How a nanobody meets a gliding motility regulatory protein, residue by residue

An aspartate at the edge of a greasy patch is the most distinctive residue of this site: a negative charge where most neighbors are leucine, isoleucine, valine and alanine. The target is a gliding motility regulatory protein from Oxalobacteraceae, and the sequence shown may be one domain of it. The binder is a nanobody, numbered sequentially along its chain. All structures and binding outcomes here come from computation; none has been measured.

Target sequence: MHTADVCTTQKAAEILGISVTSVQQLVEAGVIEAWKTKGGHRRIPLAAVEAYKGNPGQPGQDQRAARASRPAPSGRPPSILVIEDNPIERALYEKQIGSWDLQAGLRFCENGYQALMEIARDQPDILLADIIMEGIDGYEVIRTILADPLLADMHIAMLSSLTQEELEERGGVPPGVVFFAKPVNYDELRGYLRACCAGHARRNSLAA

Starting binder sequence: EVQLVESGGGLVQAGGSLRLSCVASGINSSFNLAAWYRQPPGNERDWVATILGPLSAYADSVKGRFTVSRDNAKNTLYLQMNSLEPEDTATYYCWDNANKIWGQGTLVTVSS

That aspartate is the target's D148. In the starting model, the binder's N32, in CDR1, hydrogen-bonds to it, while L33 beside it rests on the target's I119, A120 and L151. CDR2 covers the helices: T50 and L52 meet L116, L55 sits against I136, E140 and V141, and A57 touches Y113. In CDR3, W95 hydrogen-bonds to the backbone of A120, and N97 and K100 hydrogen-bond to Q123. Each candidate below changes the incumbent, the best design so far.

1. Is the S56P candidate predicted to be a weaker binder of the target?
Result: Yes, it is predicted to be weaker, by a plain margin, so the incumbent keeps S56. This CDR2 serine only grazes the target's Y113, L116 and I136, and with P56 the model offers no placement reliable enough to read. So slight a set of contacts does not explain the loss.

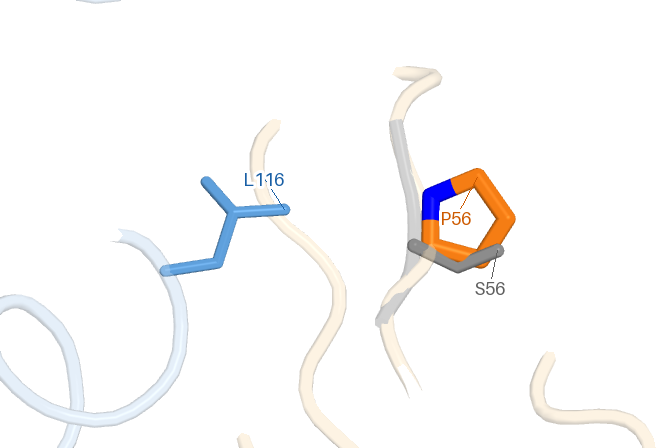
S56P, with the old side chain in gray, the new one in orange and the target's L116 in blue, the variant laid onto the earlier design's pose. Each close-up shows one of several predicted models, with close polar atoms joined by dashes; some don't hold up in repeat predictions, and the text doesn't count them.

2. Would one expect the L55W variant to bind the target less well than the incumbent?
Result: Yes, the predicted binding is far weaker, and L55 stays. In CDR2, L55 lies against the target's I136, E140 and V141. The model cannot position W55 with confidence, so its contacts are unknown. A likely reason is size: tryptophan is much bulkier than the leucine that fits here.

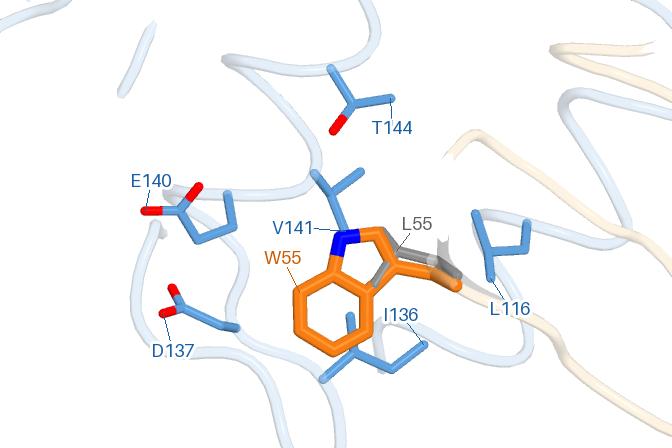
L55W, shown with the target's L116, I136, D137, E140, V141 and T144.

3. Were L55F chosen instead, would the binder be expected to hold the target more firmly?
Result: No, it is expected to hold less firmly, by a plain margin; the incumbent is unchanged. The leucine's contacts with I136, E140 and V141 are again the ones at stake, and again no dependable pose replaces them. Phenylalanine is greasy, as leucine is, but larger and aromatic, so excess size may be the trouble here too.

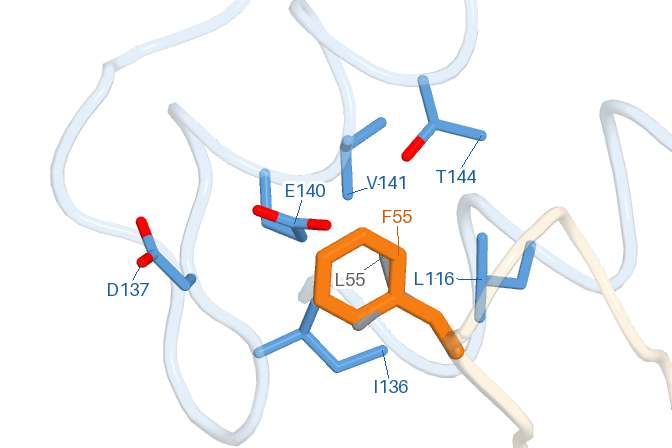
L55F, laid onto the earlier design's pose, with the target's L116, I136, D137, E140, V141 and T144.

4. Does A98P make this binder a weaker one, by prediction?
Result: No, it is predicted to be far stronger, and P98 is carried forward. In CDR3, A98 only brushes the target's L150, whereas P98 rests against both L150 and L151. Proline's larger greasy surface probably suits these two leucines. The pose also shifts: the binder's L52 reaches V141, and N97 exchanges its hydrogen bond to Q123 for ones to the backbone of I119 and A120. Those changes may contribute as well.

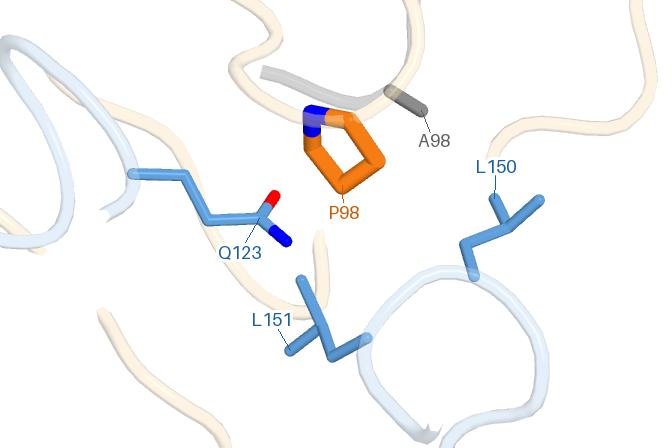
A98P, shown with the target's Q123, L150 and L151.

5. Would one expect the N97L variant to bind the target less well than the incumbent?
Result: Yes, the predicted binding is far weaker, so N97 remains. The CDR3 asparagine's side chain hydrogen-bonds to the backbone of the target's I119 and A120. L97 cannot do this; it lies against I119, A120 and Q123 instead. The pose shifts, and the binder's N32 loses its hydrogen bond to D148. One plausible reason is that a bulky, greasy side chain is poorly matched to polar Q123.

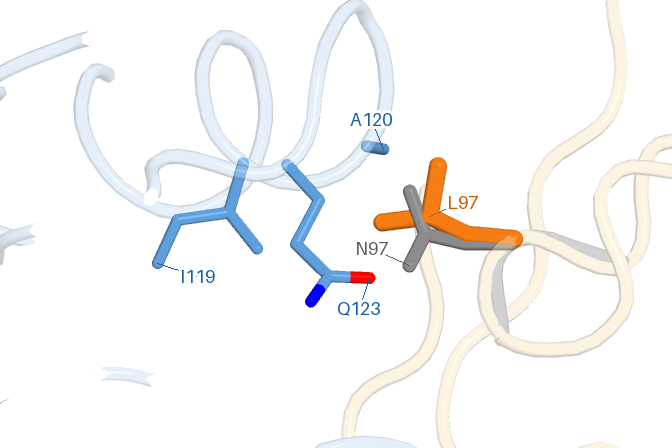
N97L, with the old binder laid onto the new pose and the target's I119, A120 and Q123 drawn.

6. With L55K in place, would the binder be expected to hold the target more firmly?
Result: No, it is expected to hold far less firmly, and the incumbent keeps L55. That leucine now touches the target's E140 and V141. Lysine's positive charge might look like a good partner for negative E140, yet the model finds no trustworthy position for K55. The loss of a compact greasy side chain may outweigh any attraction between charges.

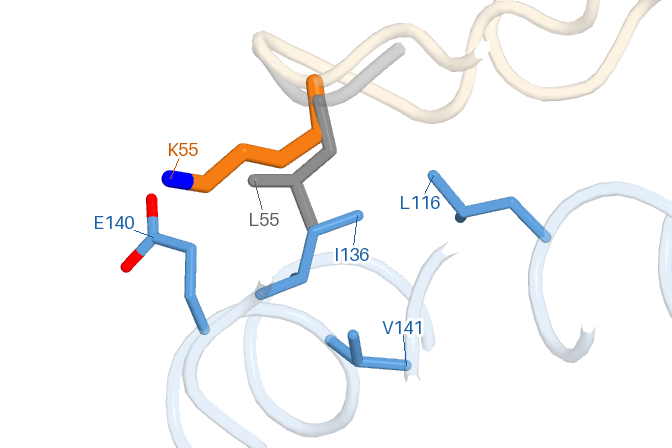
L55K, shown with the target's L116, I136, E140 and V141.

7. Is G53D predicted to make this binder a weaker one?
Result: Yes, it is predicted to be plainly weaker, and G53 is retained. This CDR2 residue skims the target's T144 before and after, so the direct contact hardly changes. Its neighbors do change: the binder's L55 gains L116, but L52 loses V141 and P54 loses E140. Any side chain is larger than glycine's, and that added bulk may be what disturbs the loop.

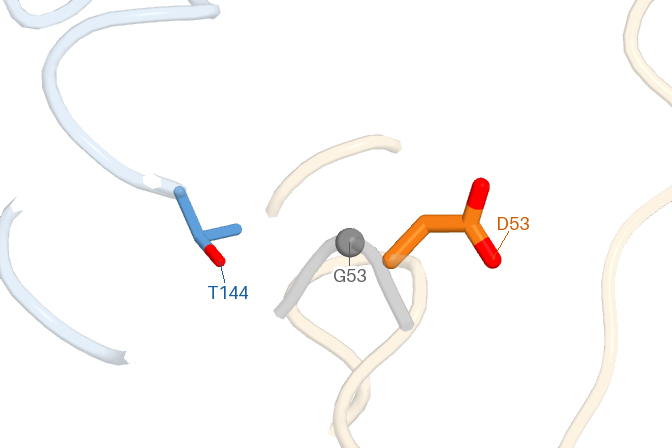
G53D, shown with the target's T144.

8. Would one expect the L33W variant to bind the target less well than the incumbent?
Result: Yes, the predicted binding is far weaker; L33 stays in the incumbent. In CDR1, L33 sits against the target's I119, A120 and L151. For W33 the model gives no pose worth interpreting. Tryptophan is probably too large for the space that leucine occupies.

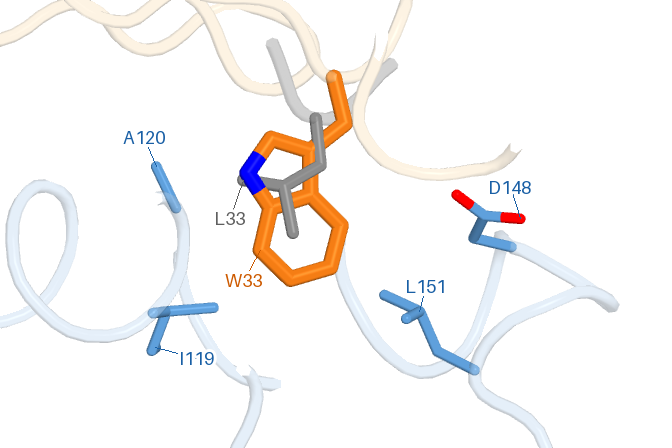
L33W, shown with the target's I119, A120, D148 and L151.

9. Suppose L52Y is made: would the binder be expected to hold the target more firmly?
Result: No, it is expected to hold less firmly, by a plain margin, so L52 is kept. The CDR2 leucine touches the target's L116, V141 and T144. Y52 gives up V141 but adds I145, L151 and D148, the last with a hydrogen bond. Yet the pose shifts, and elsewhere the binder's L33 and P98 both lose L151 while P54 loses E140. The larger side chain may win its own contacts at its neighbors' expense.

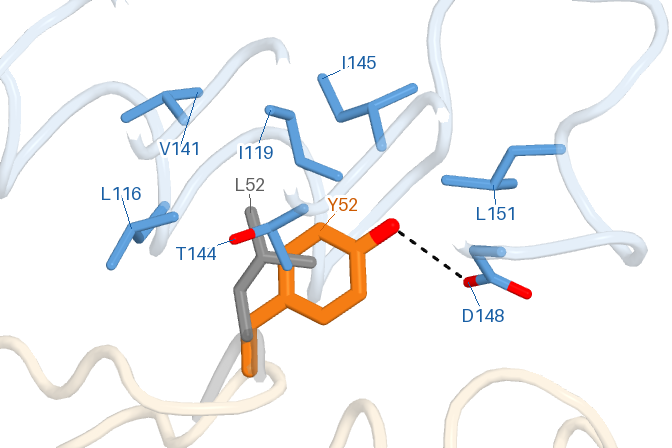
L52Y, shown with the target's L116, I119, V141, T144, I145, D148 and L151.

10. Does G53N make this binder a weaker one, by prediction?
Result: Yes, it is predicted to be far weaker, and the incumbent holds on to G53. N53, like the glycine, only skims the target's T144. As the pose shifts, the binder's L52 loses V141, P54 loses E140 and P98 loses L151. Asparagine is uncharged, so the negative charge of G53D cannot be the whole problem at this position; added bulk remains the simpler reading.

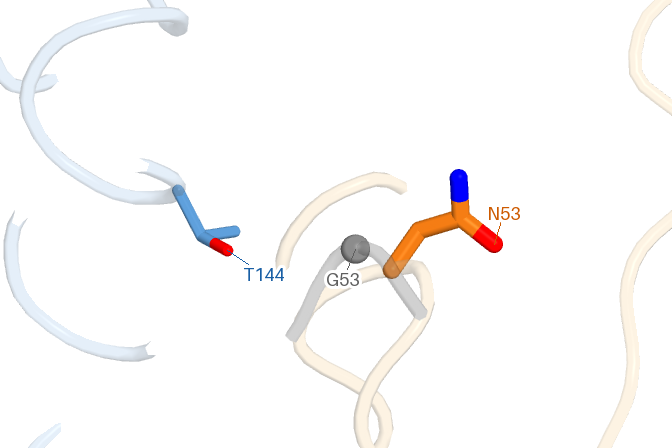
G53N, shown with the target's T144.

11. Would one expect the N97G variant to bind the target less well than the incumbent?
Result: No; the predicted binding is plainly better, and G97 joins P98 in the incumbent. The asparagine's hydrogen bonds to the backbone of I119 and A120 disappear, so in the model they are evidently not essential. G97 instead hydrogen-bonds to Q123 through its own backbone. The pose shifts, the binder's L33 reaches Q123, and K100 forms a salt bridge with D122. Having no bulky side chain here may let the loop settle closer to polar Q123.

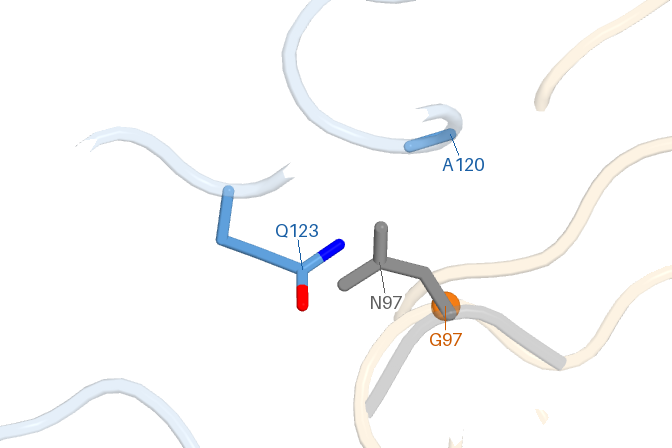
N97G, with the old binder laid onto the new pose and the target's A120 and Q123 drawn.

12. If N32L is introduced, would the binder be expected to hold the target more firmly?
Result: No, it is expected to hold far less firmly, and N32 stays. The CDR1 asparagine hydrogen-bonds to the target's D148; L32 can only lie against D148 and T144. The pose also shifts, and the binder's K100 loses its salt bridge with D122. A greasy side chain beside a charged aspartate is a poor match in polarity, which is a likely part of the cost.

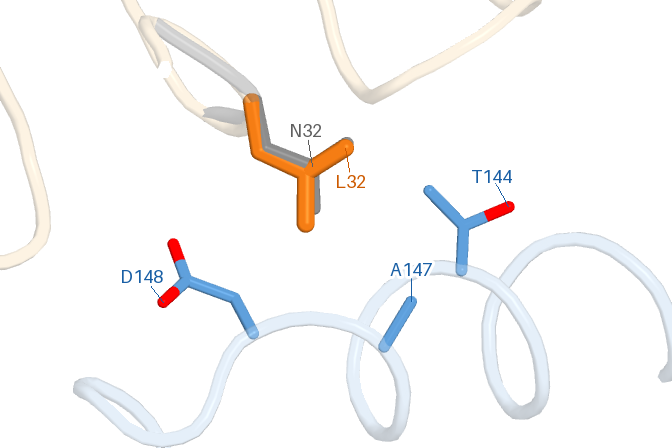
N32L, with the old binder laid onto the new pose and the target's T144, A147 and D148 drawn.

13. Is the I101V candidate predicted to be a weaker binder of the target?
Result: No, the predicted binding is about the same, and the incumbent keeps I101. Neither side chain at this CDR3 position makes a steady contact with the target. Isoleucine and valine are both greasy and similar in size, so a negligible effect is unsurprising.

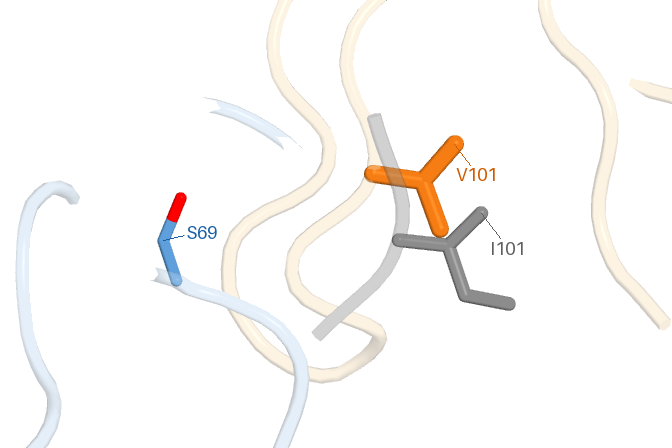
I101V, shown with the target's S69.

14. Would one expect the L52W variant to bind the target less well than the incumbent?
Result: Yes, the predicted binding is far weaker, so L52 remains. The leucine touches the target's L116 and T144; W52 adds I119, V141, I145 and L151. The binder's W95 also gains R121. Even so, the pose shifts, L33 loses L151 and P54 loses E140. As with L52Y, a large aromatic side chain gathers contacts yet seems too big for the arrangement around it.

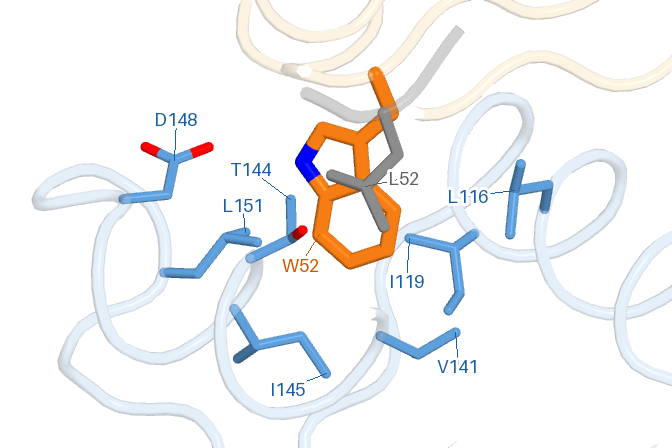
L52W, shown with the target's L116, I119, V141, T144, I145, D148 and L151.

15. With T50R, would the binder be expected to hold the target more firmly?
Result: No, it is expected to hold far less firmly, and T50 is kept. This small CDR2 residue rests on the target's L116 and A120, and the model finds no convincing pose for R50. Arginine is long and charged, a doubtful fit against two greasy residues.

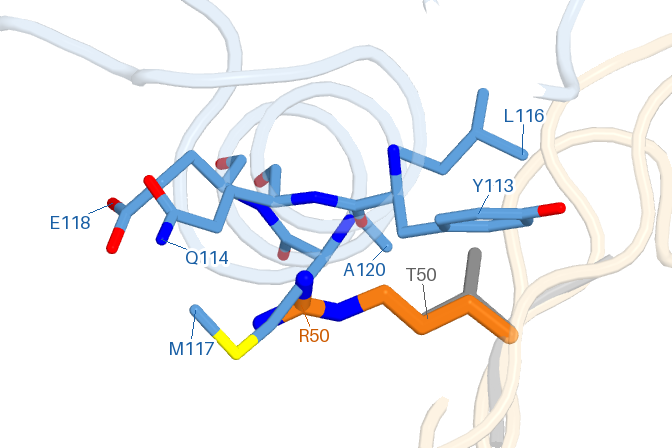
T50R, laid onto the earlier design's pose, with the target's Y113, Q114, L116, M117, E118 and A120.

16. Does L33I make this binder a weaker one, by prediction?
Result: No, it is predicted to be plainly stronger, and I33 is carried forward. The leucine touches the target's I119, A120, Q123 and L151; I33 touches only A120 and T144. With the shifted pose, the binder's L52 gains I119, P98 gains D148 and K100 hydrogen-bonds to Q123. In exchange, N32 loses its bond to D148 and K100 its salt bridge with D122. Isoleucine keeps the greasy character and size of leucine, but the contacts alone do not settle why it is preferred.

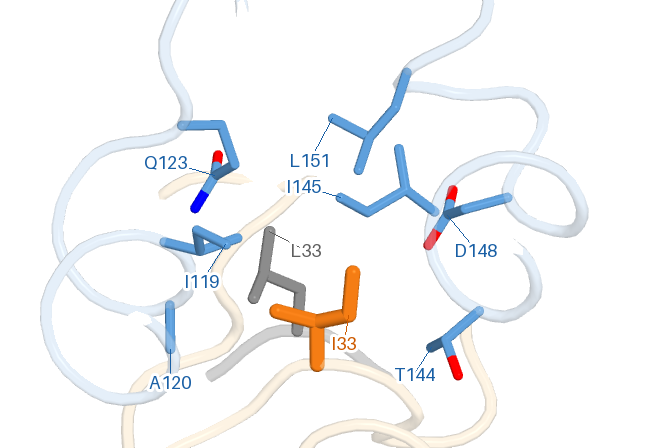
L33I, shown with the target's I119, A120, Q123, T144, I145, D148 and L151.

The best design overall carries A98P, N97G and L33I together, and is predicted to bind far better than the starting binder.

Final binder sequence: EVQLVESGGGLVQAGGSLRLSCVASGINSSFNIAAWYRQPPGNERDWVATILGPLSAYADSVKGRFTVSRDNAKNTLYLQMNSLEPEDTATYYCWDGPNKIWGQGTLVTVSS

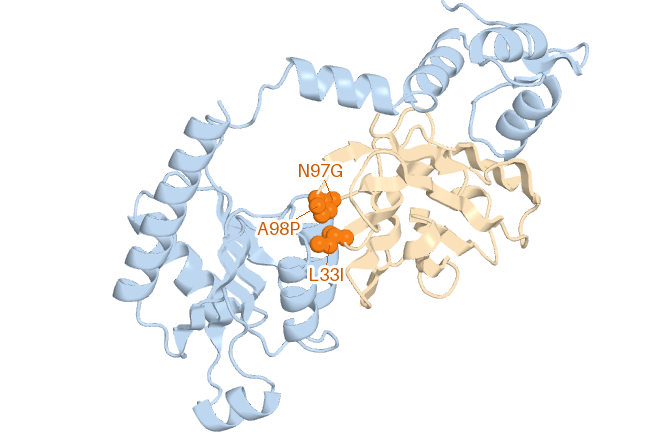
The whole final complex, with the target in pale blue, the binder in pale orange and the side chains that differ from the start as orange spheres.

What does this target want from a binder? The predictions favor a compact, greasy CDR2 against the helices. L52 and L55 carry much of that surface, touching L116 along with V141 or E140, and every replacement tried at either is predicted to bind less well, whether aromatic or, at position 55, charged. T50 should stay small and uncharged over L116 and A120, and G53 is best left without a side chain. S56 is also best kept, though its contacts do not say why.

In CDR1, position 33 favors a mid-sized greasy residue, isoleucine over leucine, and not tryptophan. Position 32 favors polar asparagine over leucine near D148, although its hydrogen bond there is absent from the final model and so is not indispensable. In CDR3, proline at 98 suits L150 and L151, and glycine at 97 is preferred to asparagine, with leucine the poorest of the three. W95 and K100 make polar contacts with A120's backbone and Q123, but neither was varied, so their importance is untested.

The broader caution is that more contacts do not guarantee a better prediction. Large aromatic residues at 52 add neighbors and still lose, while I33 touches fewer residues than leucine and gains. On this surface, the predictions favor side chains that fit without displacing the loops around them.